# Fitting a helical minibinder to an HxlR family regulator

How does a small protein cover a greasy surface edged with charges? That is the problem posed by this site on an HxlR family transcriptional regulator from Euryarchaeota, where helices present leucines, valines and isoleucines close to acidic and basic side chains. Our binder has 74 residues and three helices. All structures and outcomes here come from a structural model, so they are plausible predictions that no experiment has checked.

Target sequence: MKNHCKDACLCPITGIIDVVAKKWSVCIVSLLGSYECMRFNEIKRELTGISPKSLSDRLRELHREGLIHKKVYAEVPLRVEYSLTEDGRCLFEALKPLMEWVTERRSTT

Starting binder: SSEEELKEEIEEAIKSLAKKYGVERVKKNLRFYMVALLSLYEIMEMPKEAKRLSKKIKKMSDEELEKEFEKIIN

Here is the predicted structure of the unmutated complex.
């Protein structure tokens, strides 16, 4: 079952090229694939150099595209967590070869 | 030029991916791989060059991209 998603449908989402072209989007998806769920400030901390506005914009766009969940817990103060949807998980799997290349290249260069 | 150096780096990445994961899989998803890689390079280094090259890749026809892929793997 898991391999079916990887094989049959690398990325069925309309407009996925525009999504991955946006600065930071690949990094956000990769983080959320690696860390299960994260809060806004946790994501910002991991992405050195991202502005709060840029992060907010990217998360809103990823949510609009159905790639991430935004979970709001009715607490005081409100707790908001982000995680990948099923489509977001498919995108994460499609990005793994790229992330491996970049990681290996930077390790040896 | 810096843009040419970046282009060569992306081409090496595509060649390596094709070797590891199969020529046909990479060919089918070439635009996705190139644009995603360039968005990473925009963050890490050469942001203007990466953004410019990414726009070019997004606008290329599938036929043009296929010709570029054939050059890369040969």
């Amino acid at each position: 079952m898991k391999n079916h998603c990887k094989d049959a449908c690398l990325c069925p989402i309309t407009g996925i090229i525009d999504v991955v072209a946006k600065k930071w989007s690949v990094c956000i998806v990769s983080l959320l694939g690696s860390y299960e769920c994260m809060r806004f400030n946790e994501i910002k901390r991991e992405l050195t150099g991202i502005s709060p506005k840029s992060l907010s914009d990217r998360l809103r766009e990823l949510h609009r595209e159905g790639l991430i969940h935004k979970k709001v817990y009715a607490e005081v103060p409100l707790r908001v967590e982000y995680s990948l949807t099923e489509d977001g998980r498919c995108l994460f799997e499609a990005l793994k070869p790229l992330m491996e290349w970049v990681t290996e290249r930077r390790s040896t260069t | 030029s810096s843009e040419e150096e970046l282009k060569e780096e992306i081409e090496e990445a595509i060649k390596s991916l094709a070797k590891k994961y199969g020529v046909e899989r990479v060919k089918k998803n070439l635009r996705f791989y190139m644009v995603a890689l360039l968005s990473l390079y925009e963050i890490m280094e050469m942001p203007k060059e990466a953004k410019r090259l990414s726009k070019k890749i997004k606008k290329m026809s599938d036929e043009e991209l296929e010709k570029e892929f054939e050059k890369i793997i040969n």

Each step mutates the binder and is compared with the reference, the best design so far.

## 1. A13M, Y21F, L37R

Q: What happens with A13M and Y21F in helix 1, plus L37R in helix 2?

A: A large loss is predicted, and the starting design remains the reference. Originally, Ala13 touches target Trp101, Tyr21 meets target Pro97 and hydrogen-bonds to Glu100, and Leu37 rests against target Leu98. The variant cannot be placed reliably. A charge beside that leucine is a plausible culprit, but no mutation is isolated.

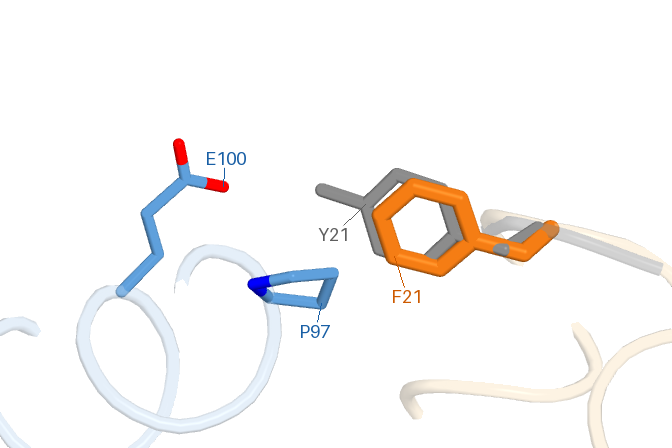
Y21F near target Pro97 and Glu100, with the variant overlaid on the earlier pose (old side chain gray, new orange, target residues blue). Dashes in these pictures mark polar contacts in a single prediction; only those that persist from model to model count as bonds in the text.

## 2. S16Y

Q: What does S16Y do in helix 1?

A: It is predicted to be helpful and enters the reference. Serine only grazes target Trp101, whereas tyrosine lies against it, probably covering more of the indole ring. Binder Phe32 also picks up target Leu10.

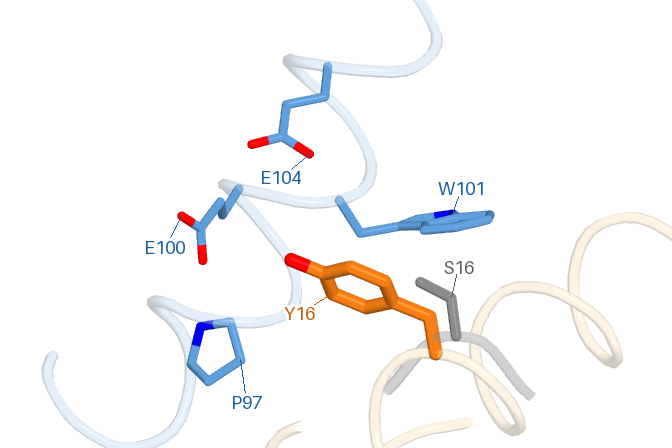
S16Y with target Pro97, Glu100, Trp101 and Glu104.

## 3. V35E, S39D, M44A

Q: How does helix 2 take V35E, S39D and M44A?

A: They are expected to reduce affinity sharply and are dropped. Position 35 loses target Ile17, Val20 and Ala21. Asp39 touches target Lys23 but lacks serine's hydrogen bond to the Val20 backbone. Ala44 only brushes target Val102, where methionine also reached Arg106. The binder shifts, plausibly because acids and a short side chain suit these largely nonpolar spots poorly.

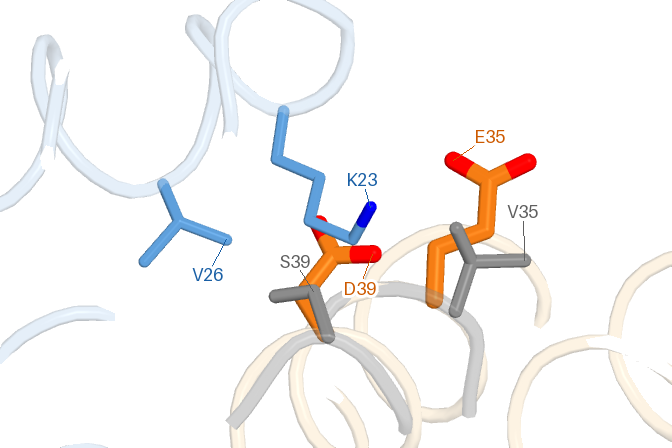
S39D and V35E with target Lys23 and Val26, the old binder overlaid on the new pose.

## 4. L17M, F32Y, E45F

Q: What about L17M in helix 1, F32Y in helix 2 and E45F in a loop?

A: The set is predicted to be harmless, and the reference stays. Met17 adds target Leu98, while Phe45 trades a salt bridge to target Arg106 for simple contact. Tyr32 leaves target Val20, Leu91, Ala94 and Leu95 and picks up Cys11 and Ile17. Gains and losses may cancel.

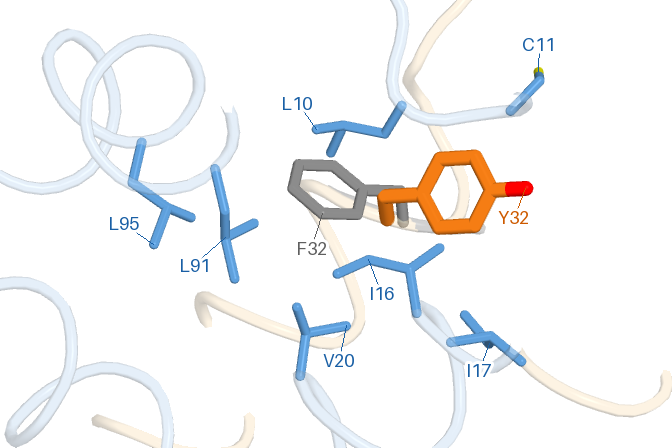
F32Y among target Leu10, Cys11, Ile16, Ile17, Val20, Leu91 and Leu95.

## 5. E9S, F32W, S54M

Q: What follows from E9S, F32W and S54M, one in each helix?

A: The predicted loss is large, so none is kept. Ser9 gives up the salt bridge to target Arg105. Trp32 reaches target Leu98 but loses Leu10, Ile16 and Val20, while Met54 settles against target Ala21. The missing charge pair or the bulkier ring could be responsible.

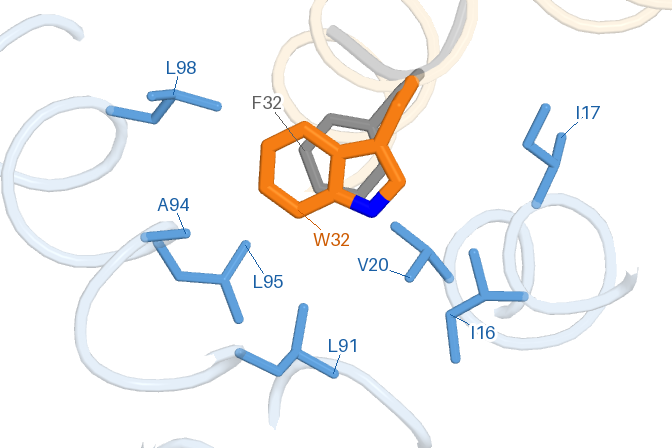
F32W among target Ile16, Val20, Leu91, Ala94, Leu95 and Leu98.

## 6. K28R

Q: How does K28R in helix 2 fare?

A: It is predicted to be neutral, leaving the reference unchanged. Lysine has no lasting target contact, and arginine, with the same charge, only skims target Asp7.

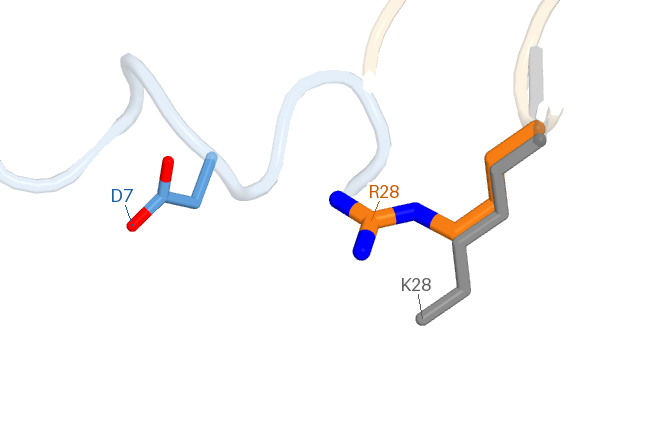
K28R beside target Asp7.

## 7. Y41I

Q: What is the effect of Y41I in helix 2?

A: It is predicted to be harmful and is dropped. Tyr41 lightly touches target Trp101, while isoleucine makes no stable contact. Binder Ser39 also loses target Ala21, but hydrogen bonds appear elsewhere, so the contacts do not fully explain the result.

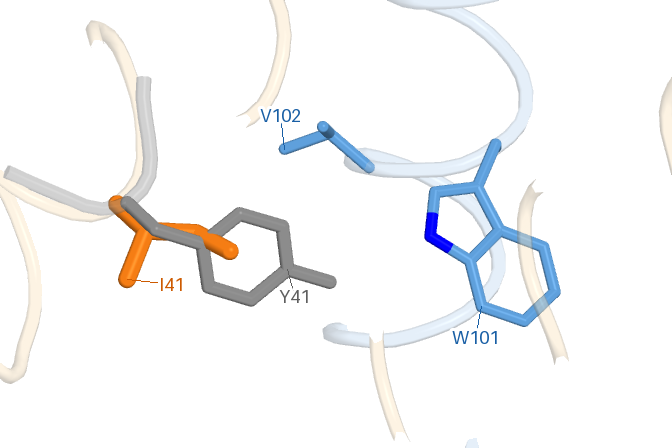
Y41I near target Trp101 and Val102.

## 8. E42R

Q: What happens when E42R reverses a charge in helix 2?

A: Affinity is expected to fall steeply, so Glu42 stays. Glutamate lies against target Lys23, whereas arginine hydrogen-bonds to the target's Ala21 backbone. That bond probably cannot offset placing a positive charge near a lysine.

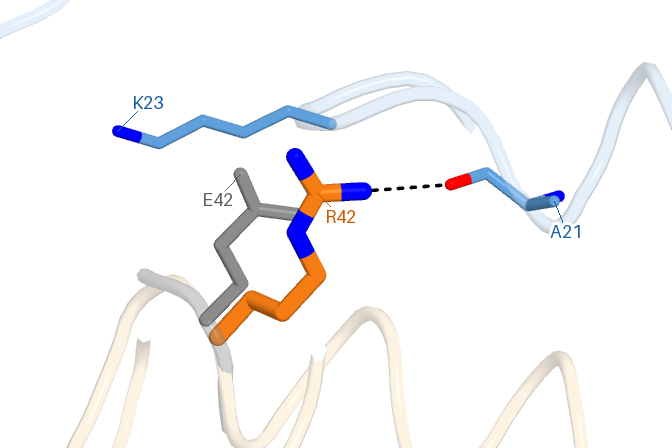
E42R with target Ala21 and Lys23.

## 9. Y16F

Q: What does removing a hydroxyl with Y16F do?

A: The mutation is predicted to be harmless, and the reference keeps tyrosine. Phenylalanine still sits against target Trp101 and also touches Glu104, suggesting that the hydroxyl is dispensable.

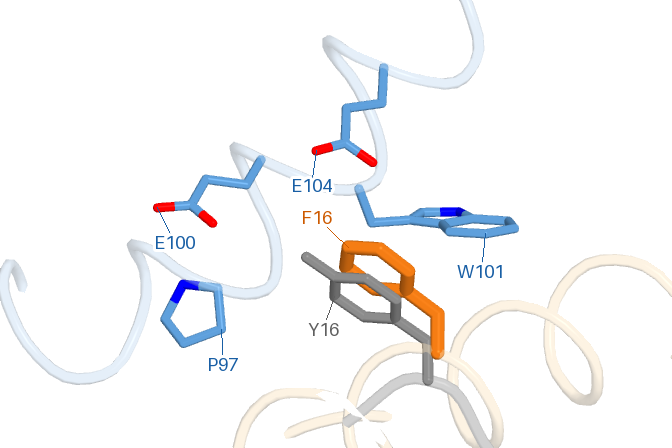
Y16F with target Pro97, Glu100, Trp101 and Glu104.

## 10. L17A, L37F, Y41R

Q: How do L17A, L37F and Y41R combine across helices 1 and 2?

A: They bring a large predicted loss and are discarded. Ala17 retains little of leucine's contact with target Pro97, and Arg41 loses the light touch on target Trp101. Phe37 spreads beyond target Leu98 to Trp101 and Val102, but broader contact need not mean a better fit.

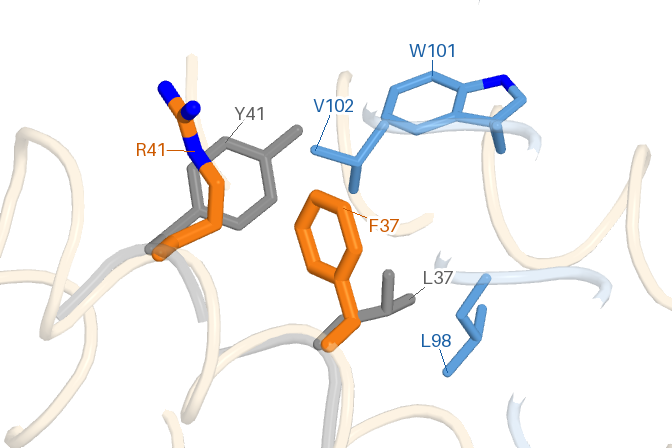
L37F and Y41R near target Leu98, Trp101 and Val102.

## 11. S39P

Q: How does helix 2 respond to S39P?

A: It is predicted to be very harmful, so serine stays. Proline touches target Ala21, Lys22 and Lys23 but cannot donate serine's hydrogen bond to the target's Val20 backbone. It may also distort the helix.

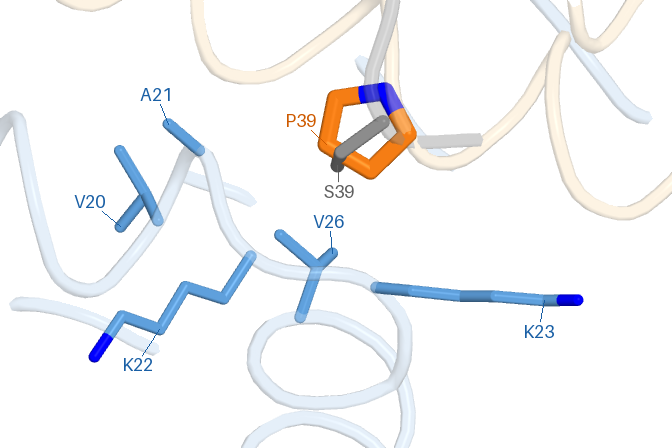
S39P with target Val20, Ala21, Lys22, Lys23 and Val26.

## 12. R25Y, K28R, S54I

Q: What about R25Y and K28R in helix 2, with S54I in helix 3?

A: The trio is expected to enhance affinity and joins the reference. Tyr25 brushes target Ala8 and Ala94, where arginine brushed Asp7 and Ala8. Arg28 has no firm contact, and position 54 still only grazes target Ala21. The benefit may be indirect: binder Tyr21 and Tyr33 gain hydrogen bonds to target Glu100 and the Ala94 backbone, respectively.

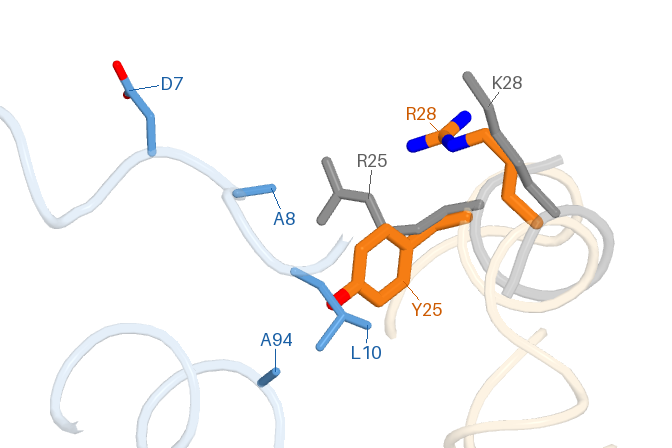
R25Y and K28R near target Asp7, Ala8, Leu10 and Ala94.

## 13. V23E, V35I, M46Y

Q: What comes of V23E and V35I in helix 2, plus M46Y in a loop?

A: This is a predicted gain, and all three carry forward. Ile35 keeps target Val20 and Ala21 but loses Ile17. Positions 23 and 46 have no persistent target contact before or after, so the contacts leave this gain unexplained.

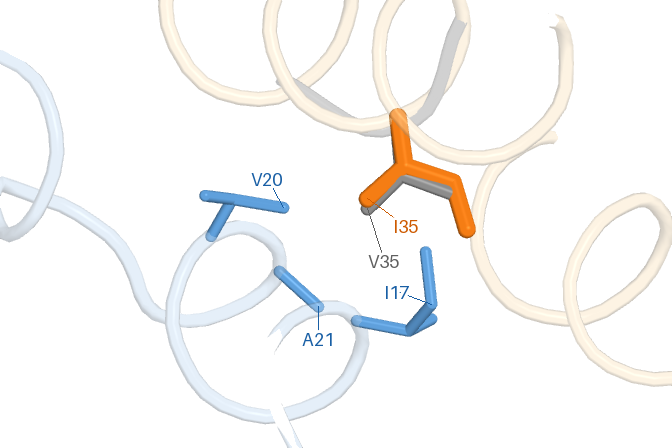
V35I with target Ile17, Val20 and Ala21.

## 14. Y16F, Y41S, I54K

Q: How do Y16F, Y41S and I54K fare across the three helices?

A: They are expected to reduce affinity and are not kept. Phe16 stays on target Trp101, and Lys54 gains a hydrogen bond to the target's Ala21 backbone. Ser41 loses faint contacts with target Trp101 and Arg105. Steps 7 and 9 make Y41S a suspect, though I54K may contribute.

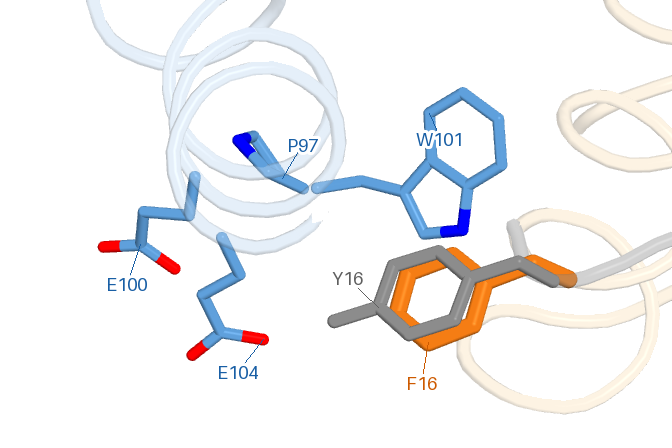
Y16F beside target Pro97, Glu100, Trp101 and Glu104.

## 15. Y16S, K20E, I43V

Q: What happens with Y16S and K20E in helix 1, and I43V in helix 2?

A: Together they are predicted to be harmless, and the reference stands. Glu20 loses lysine's salt bridge to target Glu100, but Ser16 still contacts target Trp101. Val43 keeps target Lys23 and Trp24 and adds Cys27. The ring at 16 appears dispensable in this combination.

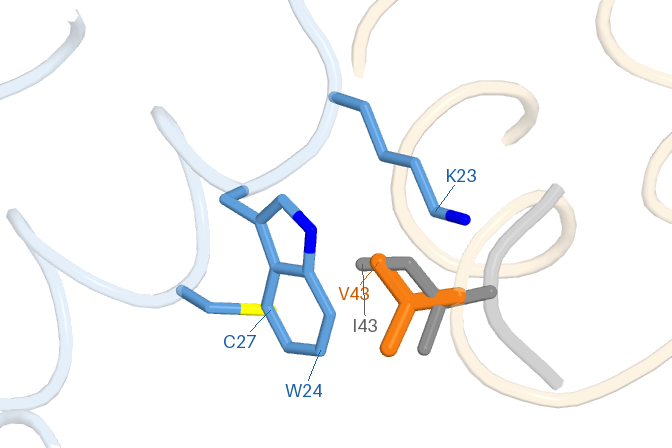
I43V with target Lys23, Trp24 and Cys27.

## 16. Y16S, S39N, I43V

Q: What if Y16S and I43V come with S39N instead?

A: A large loss is predicted, and the set is dropped. Ser16 only grazes target Trp101, and Val43 again adds target Cys27. Asn39 keeps the bond to the target's Val20 backbone, adds one to Lys22's backbone and touches Val26, while binder Leu40 loses target Leu98. Comparison with step 15 points toward S39N, perhaps because asparagine is too large here.

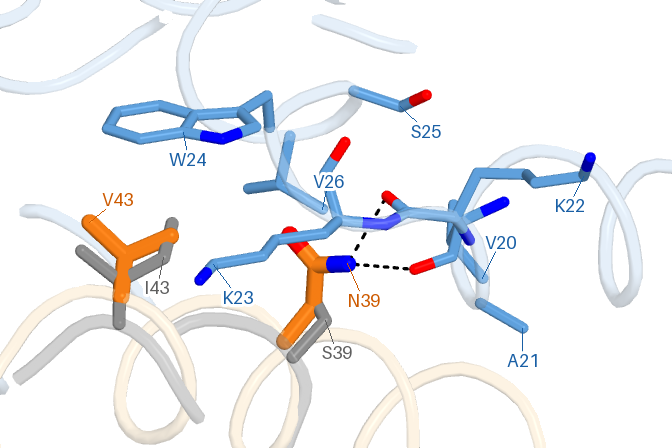
S39N and I43V along target residues Val20 to Val26.

## 17. F32Y, I35T, L37E

Q: What do F32Y, I35T and L37E do to helix 2?

A: They are predicted to be strongly harmful, and the reference holds. Phe32, Ile35 and Leu37 cover nonpolar target residues including Val20, Ala21, Leu95 and Leu98. The variant finds no reliable placement, plausibly because every replacement brings polar oxygen to that oily surface.

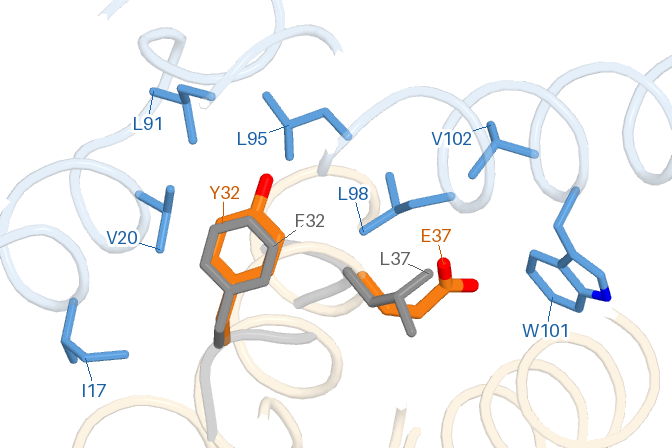
F32Y and L37E near target Val20, Leu91, Leu95 and Leu98, with the variant overlaid on the earlier pose.

## The final design

The best design is the reference from step 13, a large predicted gain over the start. It carries S16Y, V23E, R25Y, K28R, V35I, M46Y and S54I.

Final binder: SSEEELKEEIEEAIKYLAKKYGEEYVKRNLRFYMIALLSLYEIMEYPKEAKRLIKKIKKMSDEELEKEFEKIIN

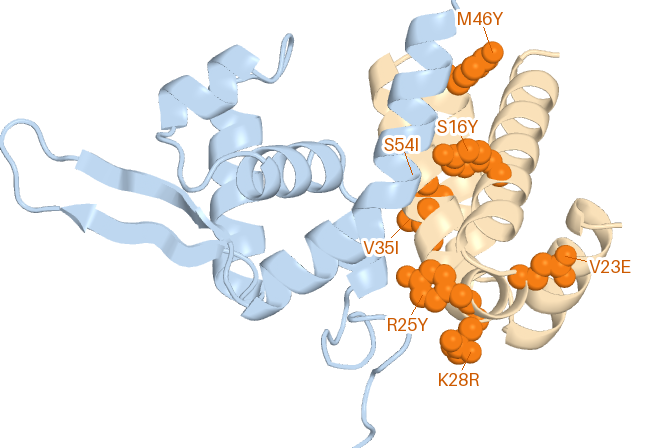
The final complex, with the target pale blue, the binder pale orange and side chains that differ from the start as orange spheres.

## What this target wants

The predictions favor a nonpolar face on binder helix 2: Phe32 among target Leu10, Ile16, Val20, Leu91 and Leu95, supported by Ile35, Leu37, Leu40, Met44 and isoleucine or valine at 43. Within that face, they favor a small hydrogen-bond donor, Ser39, for the target's Val20 backbone, and Glu42 beside target Lys23.

Around it, the favored design places an aromatic residue at 16 against target Trp101, although its value depends on context, and keeps Tyr41 despite its faint contacts. Binder Leu17 and Tyr21 cover target Pro97, while binder Glu9 and Lys58 pair with target Arg105 and Asp18.

The predictions argue against proline at 39 and arginine at 42. Less directly, since the evidence comes from combined mutations, they also disfavor larger side chains at 39, polar ones at 35 and charges at 37.